An exposed hydrophobic patch is awkward to bind when polar groups are scattered through it: a partner must cover the nonpolar side chains without stranding hydrogen-bond donors, acceptors or charges. This site, on a TerB family tellurite resistance protein from Candidatus Hydrogenedentes, poses that problem to a 70-residue minibinder.

Target sequence, possibly one domain of the protein: MLERLNRHEQRCLMELLVYLTRADHTVMEAKREMLREYSELLEVELDSLDKTLTPEEVVPQFQSPASRVIVLQELFRLARLDGNFTIIEQSVLLDIASMMGFPMELVQKIETWVVDGLEWTLRGEDLLDEAAHTILRKA

Starting binder: SAPEHAYLILRHAVDKGKPLEGVEVVRASLRRLGAPIDPEVLRRIGAIFAERLDPDARRKFLAALERFPQ

Co-folded model of the target and the binder:
């Protein structure tokens, strides 16, 4: 879905992702690694970002409902990635969602969708591990 | 809304065993948004989660919520 964001919106997404990781001093290495993966995927250099920007300055750059949903999905994905979802991260996500005009019912649906997707991915990894211990043991 | 923000943040904070941090995070969030909350509504939200706390933590949590508008 990231390809549905234009180039400027992709840079703005990176600004919010970096803001989220900097807001909580206890952010784990898994989240920093995912941030580098976003940087490579979107072709946005982390050093090119303006780390003085606030969500109030960045959020207006997302003009469509679709772009706002995509951005919130990616922010929740980063925050929930390693199971260490902090109170500060939650407050930042709720602030951003409020600035974007989301009712909290929709925010919760988006978060649930993200959590379900992360759990689905983990179940897929479990199947890979199971196969590695089952299929090739006889070889 | 301000009540929904407080509800979600306080639930998460109590689940994490950090009720007092939750109160400060709610205060900061609502201040950033310019979204005041009725103190009585905040106390009722806090009461929902206070049942999960031991007596000492509960007392401190509820006292912190009463001082919130200050």
């Amino acid at each position: 879905m990231l390809e549905r964001l234009n180039r400027h919106e992709q840079r703005c997404l990176m600004e919010l992702l970096v803001y989220l990781t900097r807001a909580d001093h206890t952010v784990m290495e898994a989240k920093r690694e995912m941030l580098r993966e976003y940087s490579e995927l979107l072709e946005v250099e982390l050093d090119s970002l303006d780390k003085t920007l606030t969500p109030e300055e960045v959020v207006p750059q997302f003009q469509s409902p679709a772009s706002r949903v995509i951005v919130l999905q990616e922010l929740f994905r980063l925050a929930r990635l390693d199971g260490n979802f902090t109170i500060i991260e939650q407050s930042v996500l709720l602030d951003i969602a409020s600035m974007m005009g989301f009712p909290m019912e929709l925010v919760q649906k988006i978060e649930t969708w993200v959590v379900d997707g992360l759990e689905w991915t983990l179940r897929g990894e479990d199947l890979l591990d199971e196969a590695a211990h089952t299929i090739l043991r006889k070889a | 809304s301000a009540p929904e923000h407080a509800y979600l943040i306080l639930r998460h904070a109590v689940d994490k065993g950090k009720p007092l941090e939750g109160v400060e995070v709610v205060r900061a969030s609502l201040r950033r948004l310019g979204a005041p909350i009725d103190p009585e509504v905040l106390r009722r939200i806090g009461a929902i989660f206070a049942e999960r706390l031991d007596p000492d933590a509960r007392r401190k949590f509820l006292a912190a919520l009463e001082r919130f508008p200050q």

The binder's first two helices face the target's nonpolar F85, I87, L94 and M104 and its polar Q90, S91 and D95. Every structure and binding change here is a computational prediction, not an observation. Each variant is built on and compared with the template, the best design so far. All changes are in the binder, and the residues discussed with numbers above 70 are the target's.

## E4K

E4, early in helix 1, rests against the target's M104. What does reversing its charge with E4K do?

Predicted affinity is lower, and the model cannot place the variant with confidence. Acidic residues tend to stabilize the start of a helix, a benefit lysine may forfeit.

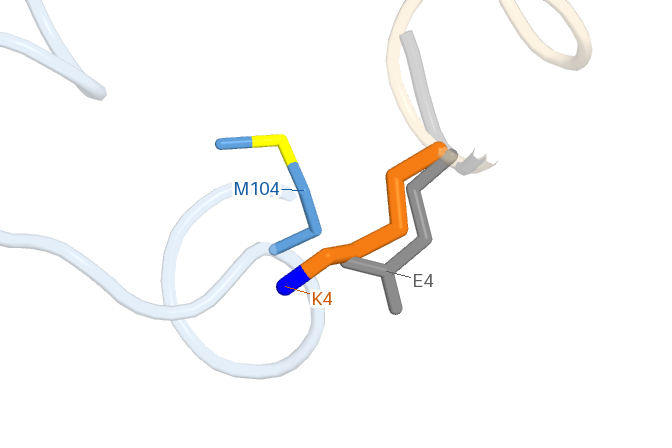
E4K laid onto the template's pose near M104, with the old side chain gray, the new one orange and target residues blue. Dashes in these pictures mark polar contacts in a single prediction; the discussion ignores those that don't recur across predictions.

## H5Q

H5, also in helix 1, lies against the target's L94 and M104. How does H5Q compare?

It ranks about level, so the template stays. Q5 keeps L94 and hydrogen-bonds to D95, while the binder's L8 takes up contact with M104. The gains and losses may simply cancel.

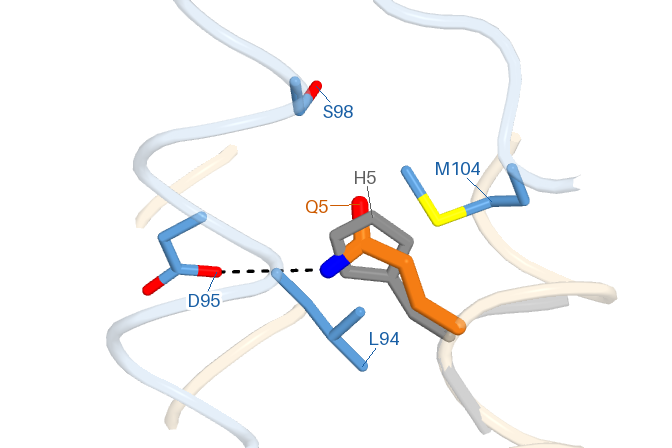
H5Q with target L94, D95, S98 and M104.

## V25F

V25 in helix 2 sits against the target's I87. What follows from enlarging it with V25F?

The variant is expected to be a far weaker binder, with no reliable pose. Both residues are hydrophobic, so size is the likely problem: a phenyl ring may not fit where valine does.

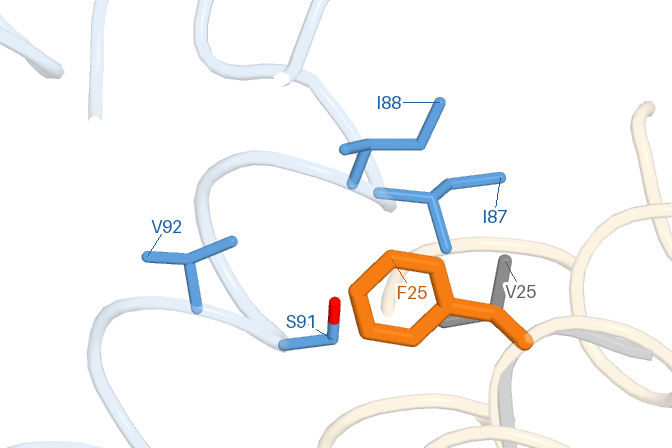
V25F laid onto the template's pose beside target I87, I88, S91 and V92.

## K16I

K16 in helix 1 donates a hydrogen bond to the backbone of the target's F85. What happens when K16I removes that donor?

The modelled interface improves, and this becomes the template. I16 settles against I87. Elsewhere, the binder's L8 reaches M104, R11 hydrogen-bonds to Q108 and R32 to S91, while H12 stops packing on Q90, K18 leaves I87 and S29 loses its bond to D95. Covering I87 plausibly repays more than an exposed lysine hydrogen bond, though the wider rearrangement may contribute.

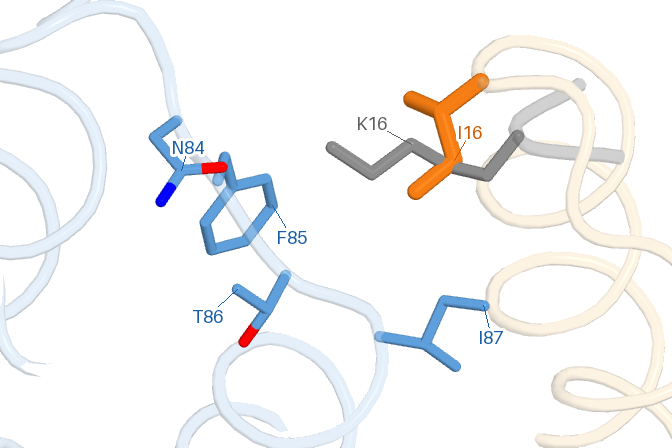
K16I with target N84, F85, T86 and I87.

## H5Y+L8K

In this template, H5 touches the target's L94 and hydrogen-bonds to S98, while L8 nestles among L94, M104 and Q108. How does H5Y+L8K fare?

It ranks far lower, and its placement is uncertain. Lysine would put a charge on a largely nonpolar patch, and tyrosine may crowd position 5, but the two effects cannot be separated.

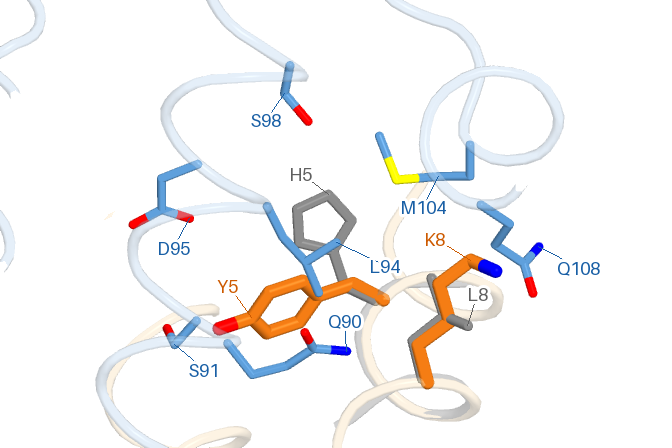
H5Y+L8K laid onto the template's pose, with target Q90, S91, L94, D95, S98, M104 and Q108.

## H12M

H12, midway along helix 1, hydrogen-bonds to the target's F85 backbone and contacts F85 and I87. What is the effect of H12M?

Predicted affinity is much lower, and no dependable pose emerges. Methionine offers nonpolar surface but cannot donate that hydrogen bond, so the ring and its polar contact probably help locate the helix.

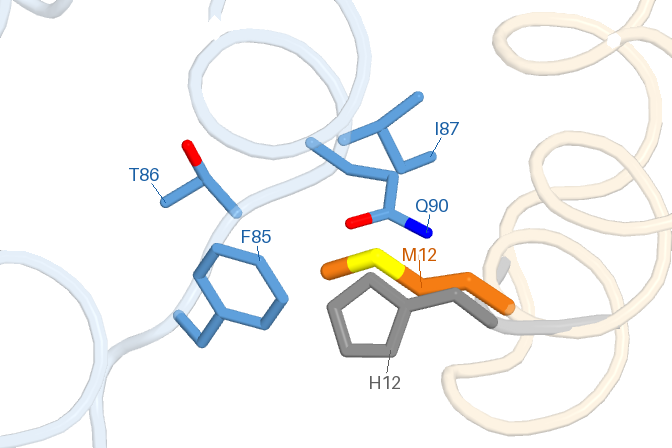
H12M with target F85, T86, I87 and Q90.

## G22H

G22 in helix 2 only grazes the target's I87. What does adding a side chain with G22H do?

The variant ranks far below the template and cannot be confidently docked. Glycine probably leaves room for I87 to approach the helix, room that histidine would fill.

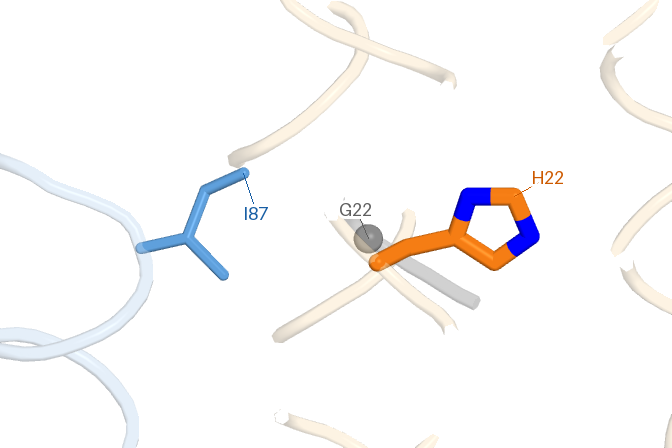
G22H next to target I87.

## H5Q+L42K

H5 still meets the target's L94 and S98, whereas L42 in helix 3 has no lasting target contact. How does H5Q+L42K compare?

It is expected to be a stronger binder, and both changes enter the template. Q5 lies on L94, K42 makes no steady contact, and the binder's H12 regains Q90. These contacts do not clearly explain the gain. H5Q alone was neutral, but on an earlier template, so neither change can take the credit.

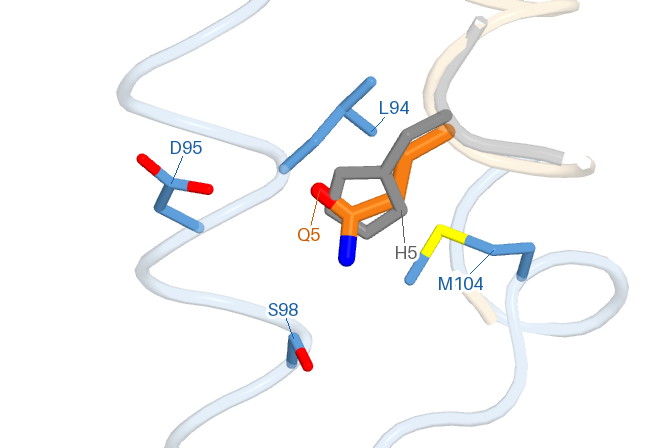
H5Q with target L94, D95, S98 and M104.

## Q5D

Q5 now rests on the target's L94. What comes of the shorter, acidic side chain in Q5D?

Predicted affinity falls sharply, with no trustworthy pose. Aspartate probably covers L94 poorly, and its charge may be repelled by the target's nearby D95.

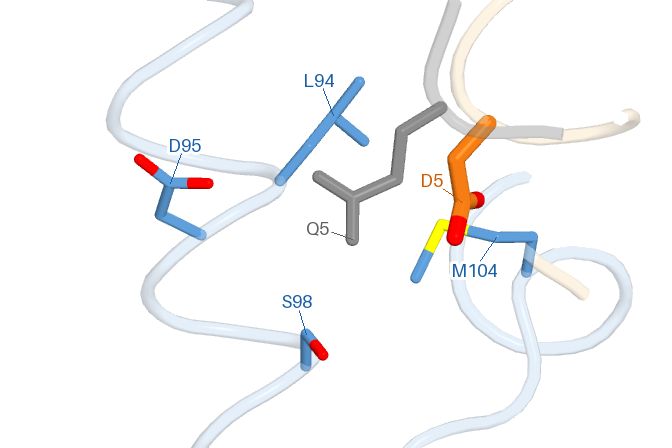
Q5D laid onto the template's pose near target L94, D95, S98 and M104.

## R11K+I16Y

In helix 1, R11 hydrogen-bonds to the target's Q108 and I16 covers I87. How does R11K+I16Y fare?

This variant ranks much lower, and the model finds no convincing placement. Lysine keeps the charge but lacks arginine's reach and hydrogen-bond geometry, while tyrosine may be too bulky beside I87. Either could be responsible.

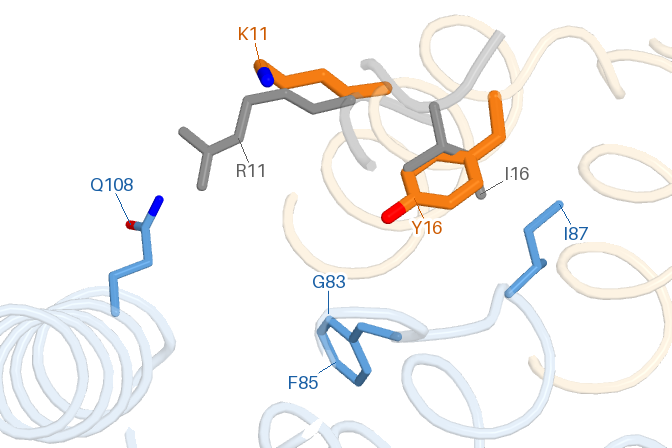
R11K+I16Y with target G83, F85, I87 and Q108.

## E4R+R11E

E4 contacts the target's M104, and R11 bonds to Q108. What happens when E4R+R11E swaps their charges?

The variant is expected to be a far weaker binder, its pose unresolved. Net charge is unchanged, which suggests that the location of each side chain matters, although the pair does not show which change costs more.

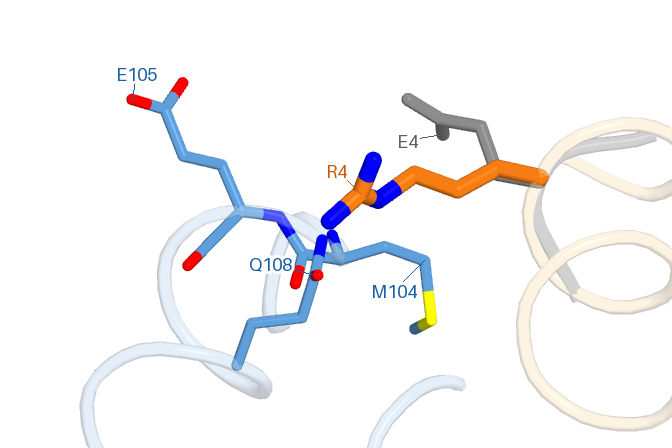
E4R laid onto the template's pose near target M104, E105 and Q108.

## A13Y+I16W

A13 and I16, a turn apart in helix 1, both touch the target's I87. What do the aromatic rings of A13Y+I16W do?

Predicted affinity is far lower, and the binder has no well-defined position. The rings together probably overfill the space around I87, though neither is tested alone.

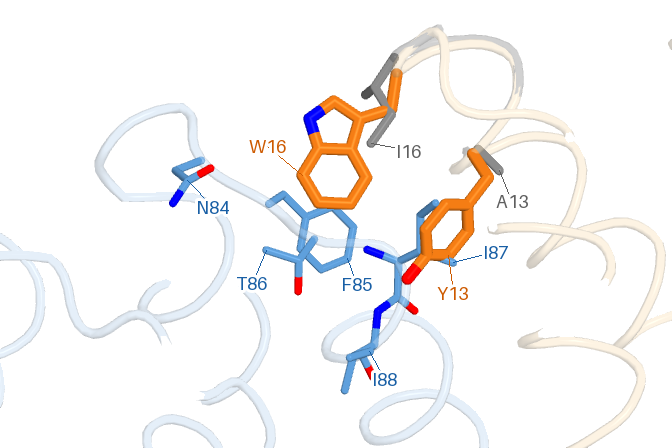
A13Y+I16W laid onto the template's pose, with target N84, F85, T86, I87 and I88.

## V26A

V26 in helix 2 makes no steady contact with the target. How does trimming it with V26A turn out?

The variant ranks higher and becomes the template. A26 has no steady contact either, so the contacts offer no explanation. Alanine's greater helix propensity, or altered packing within the binder, might help.

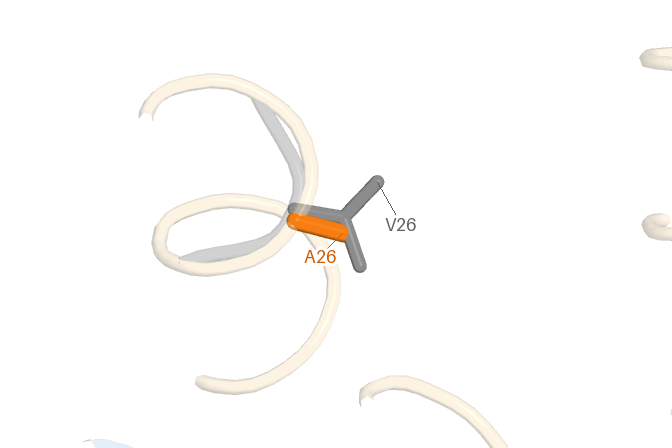
V26A, with no target residue close enough to draw.

## E4Y+R11N

E4 and R11 still meet the target's M104 and Q108, respectively. What results from E4Y+R11N?

The modelled interface deteriorates greatly. Y4 lies on M104 and hydrogen-bonds to Q108, and the binder's Q5 also reaches M104, but N11 loses steady contact with the target. The new bond apparently cannot make up for losing glutamate, arginine or both.

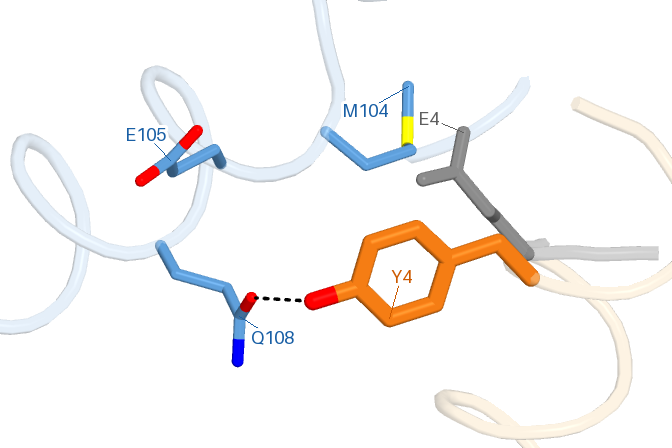
E4Y with target M104, E105 and Q108.

## E4V

E4 is a charged residue lying on the target's nonpolar M104. What does the hydrophobic replacement E4V do?

It ranks far lower. V4 keeps the M104 contact and the binder's Q5 gains a hydrogen bond to D95, so the contacts do not account for the drop. Valine lacks the negative charge and is a poorer helix former, which may unsettle the start of helix 1.

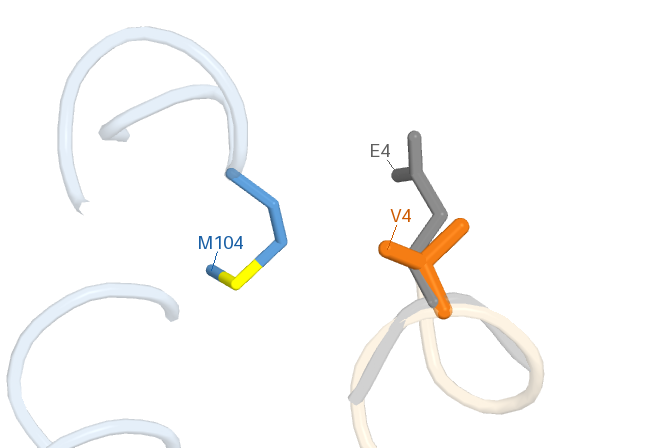
E4V beside target M104.

## E4Q

E4Q keeps the shape of the side chain that touches the target's M104 but removes its charge. How does it compare?

Predicted affinity is lower, although Q4 still lies on M104. This near match in shape points to the charge itself, consistent with every other replacement tried here. A benefit to the start of the helix remains one possible reason.

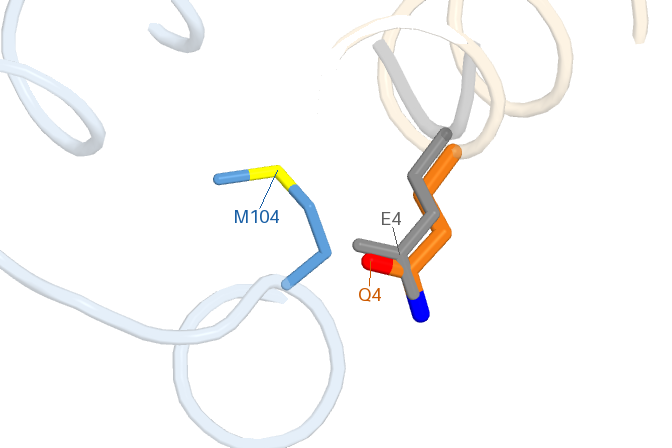
E4Q beside target M104.

## L33R

L33 in helix 2 just brushes the target's D95. What does L33R do near that carboxylate?

Predicted affinity is essentially unchanged, and the template is kept. R33 only skims D95 and S98, while the binder's Q5 picks up M104. No new salt bridge appears, perhaps because this position is too peripheral.

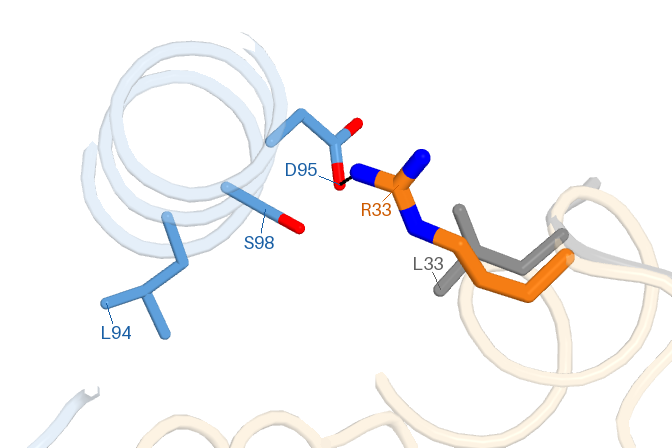
L33R with target L94, D95 and S98.

## What the target wants

The best design carries H5Q+K16I+V26A+L42K. It is expected to be a far stronger binder than the start, and its interface is modelled with confidence.

Final binder: SAPEQAYLILRHAVDIGKPLEGVEVARASLRRLGAPIDPEVKRRIGAIFAERLDPDARRKFLAALERFPQ

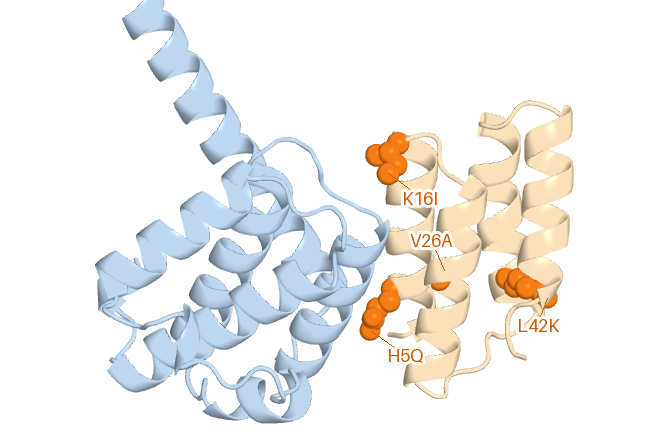
The final complex, with the target pale blue, the binder pale orange and side chains that differ from the start as orange spheres.

The predictions favor a close-fitting cradle for the target's I87, made of the binder's H12, A13, I16, E21 and V25. Position 16 does best with isoleucine, 25 with valine and 22 with glycine. Histidine at 12 supplies both packing and a hydrogen bond to the target's F85 backbone.

Around the target's L94 and M104, the model prefers glutamate at binder position 4 and accepts glutamine or histidine at 5. The favored design also keeps leucine at 8 and arginine at 11, bonded to the target's Q108, though these were changed only in pairs. Binder I9 on target S91, and R32 with its hydrogen bond to S91 and salt bridge to D95, complete the interface but were never varied. Away from the target, alanine is favored at 26, and lysine at 42 accompanies a predicted gain.

The predictions argue against added aromatic bulk around the target's I87, aspartate at binder position 5 near D95, and giving up the charge at position 4 or the histidine at position 12.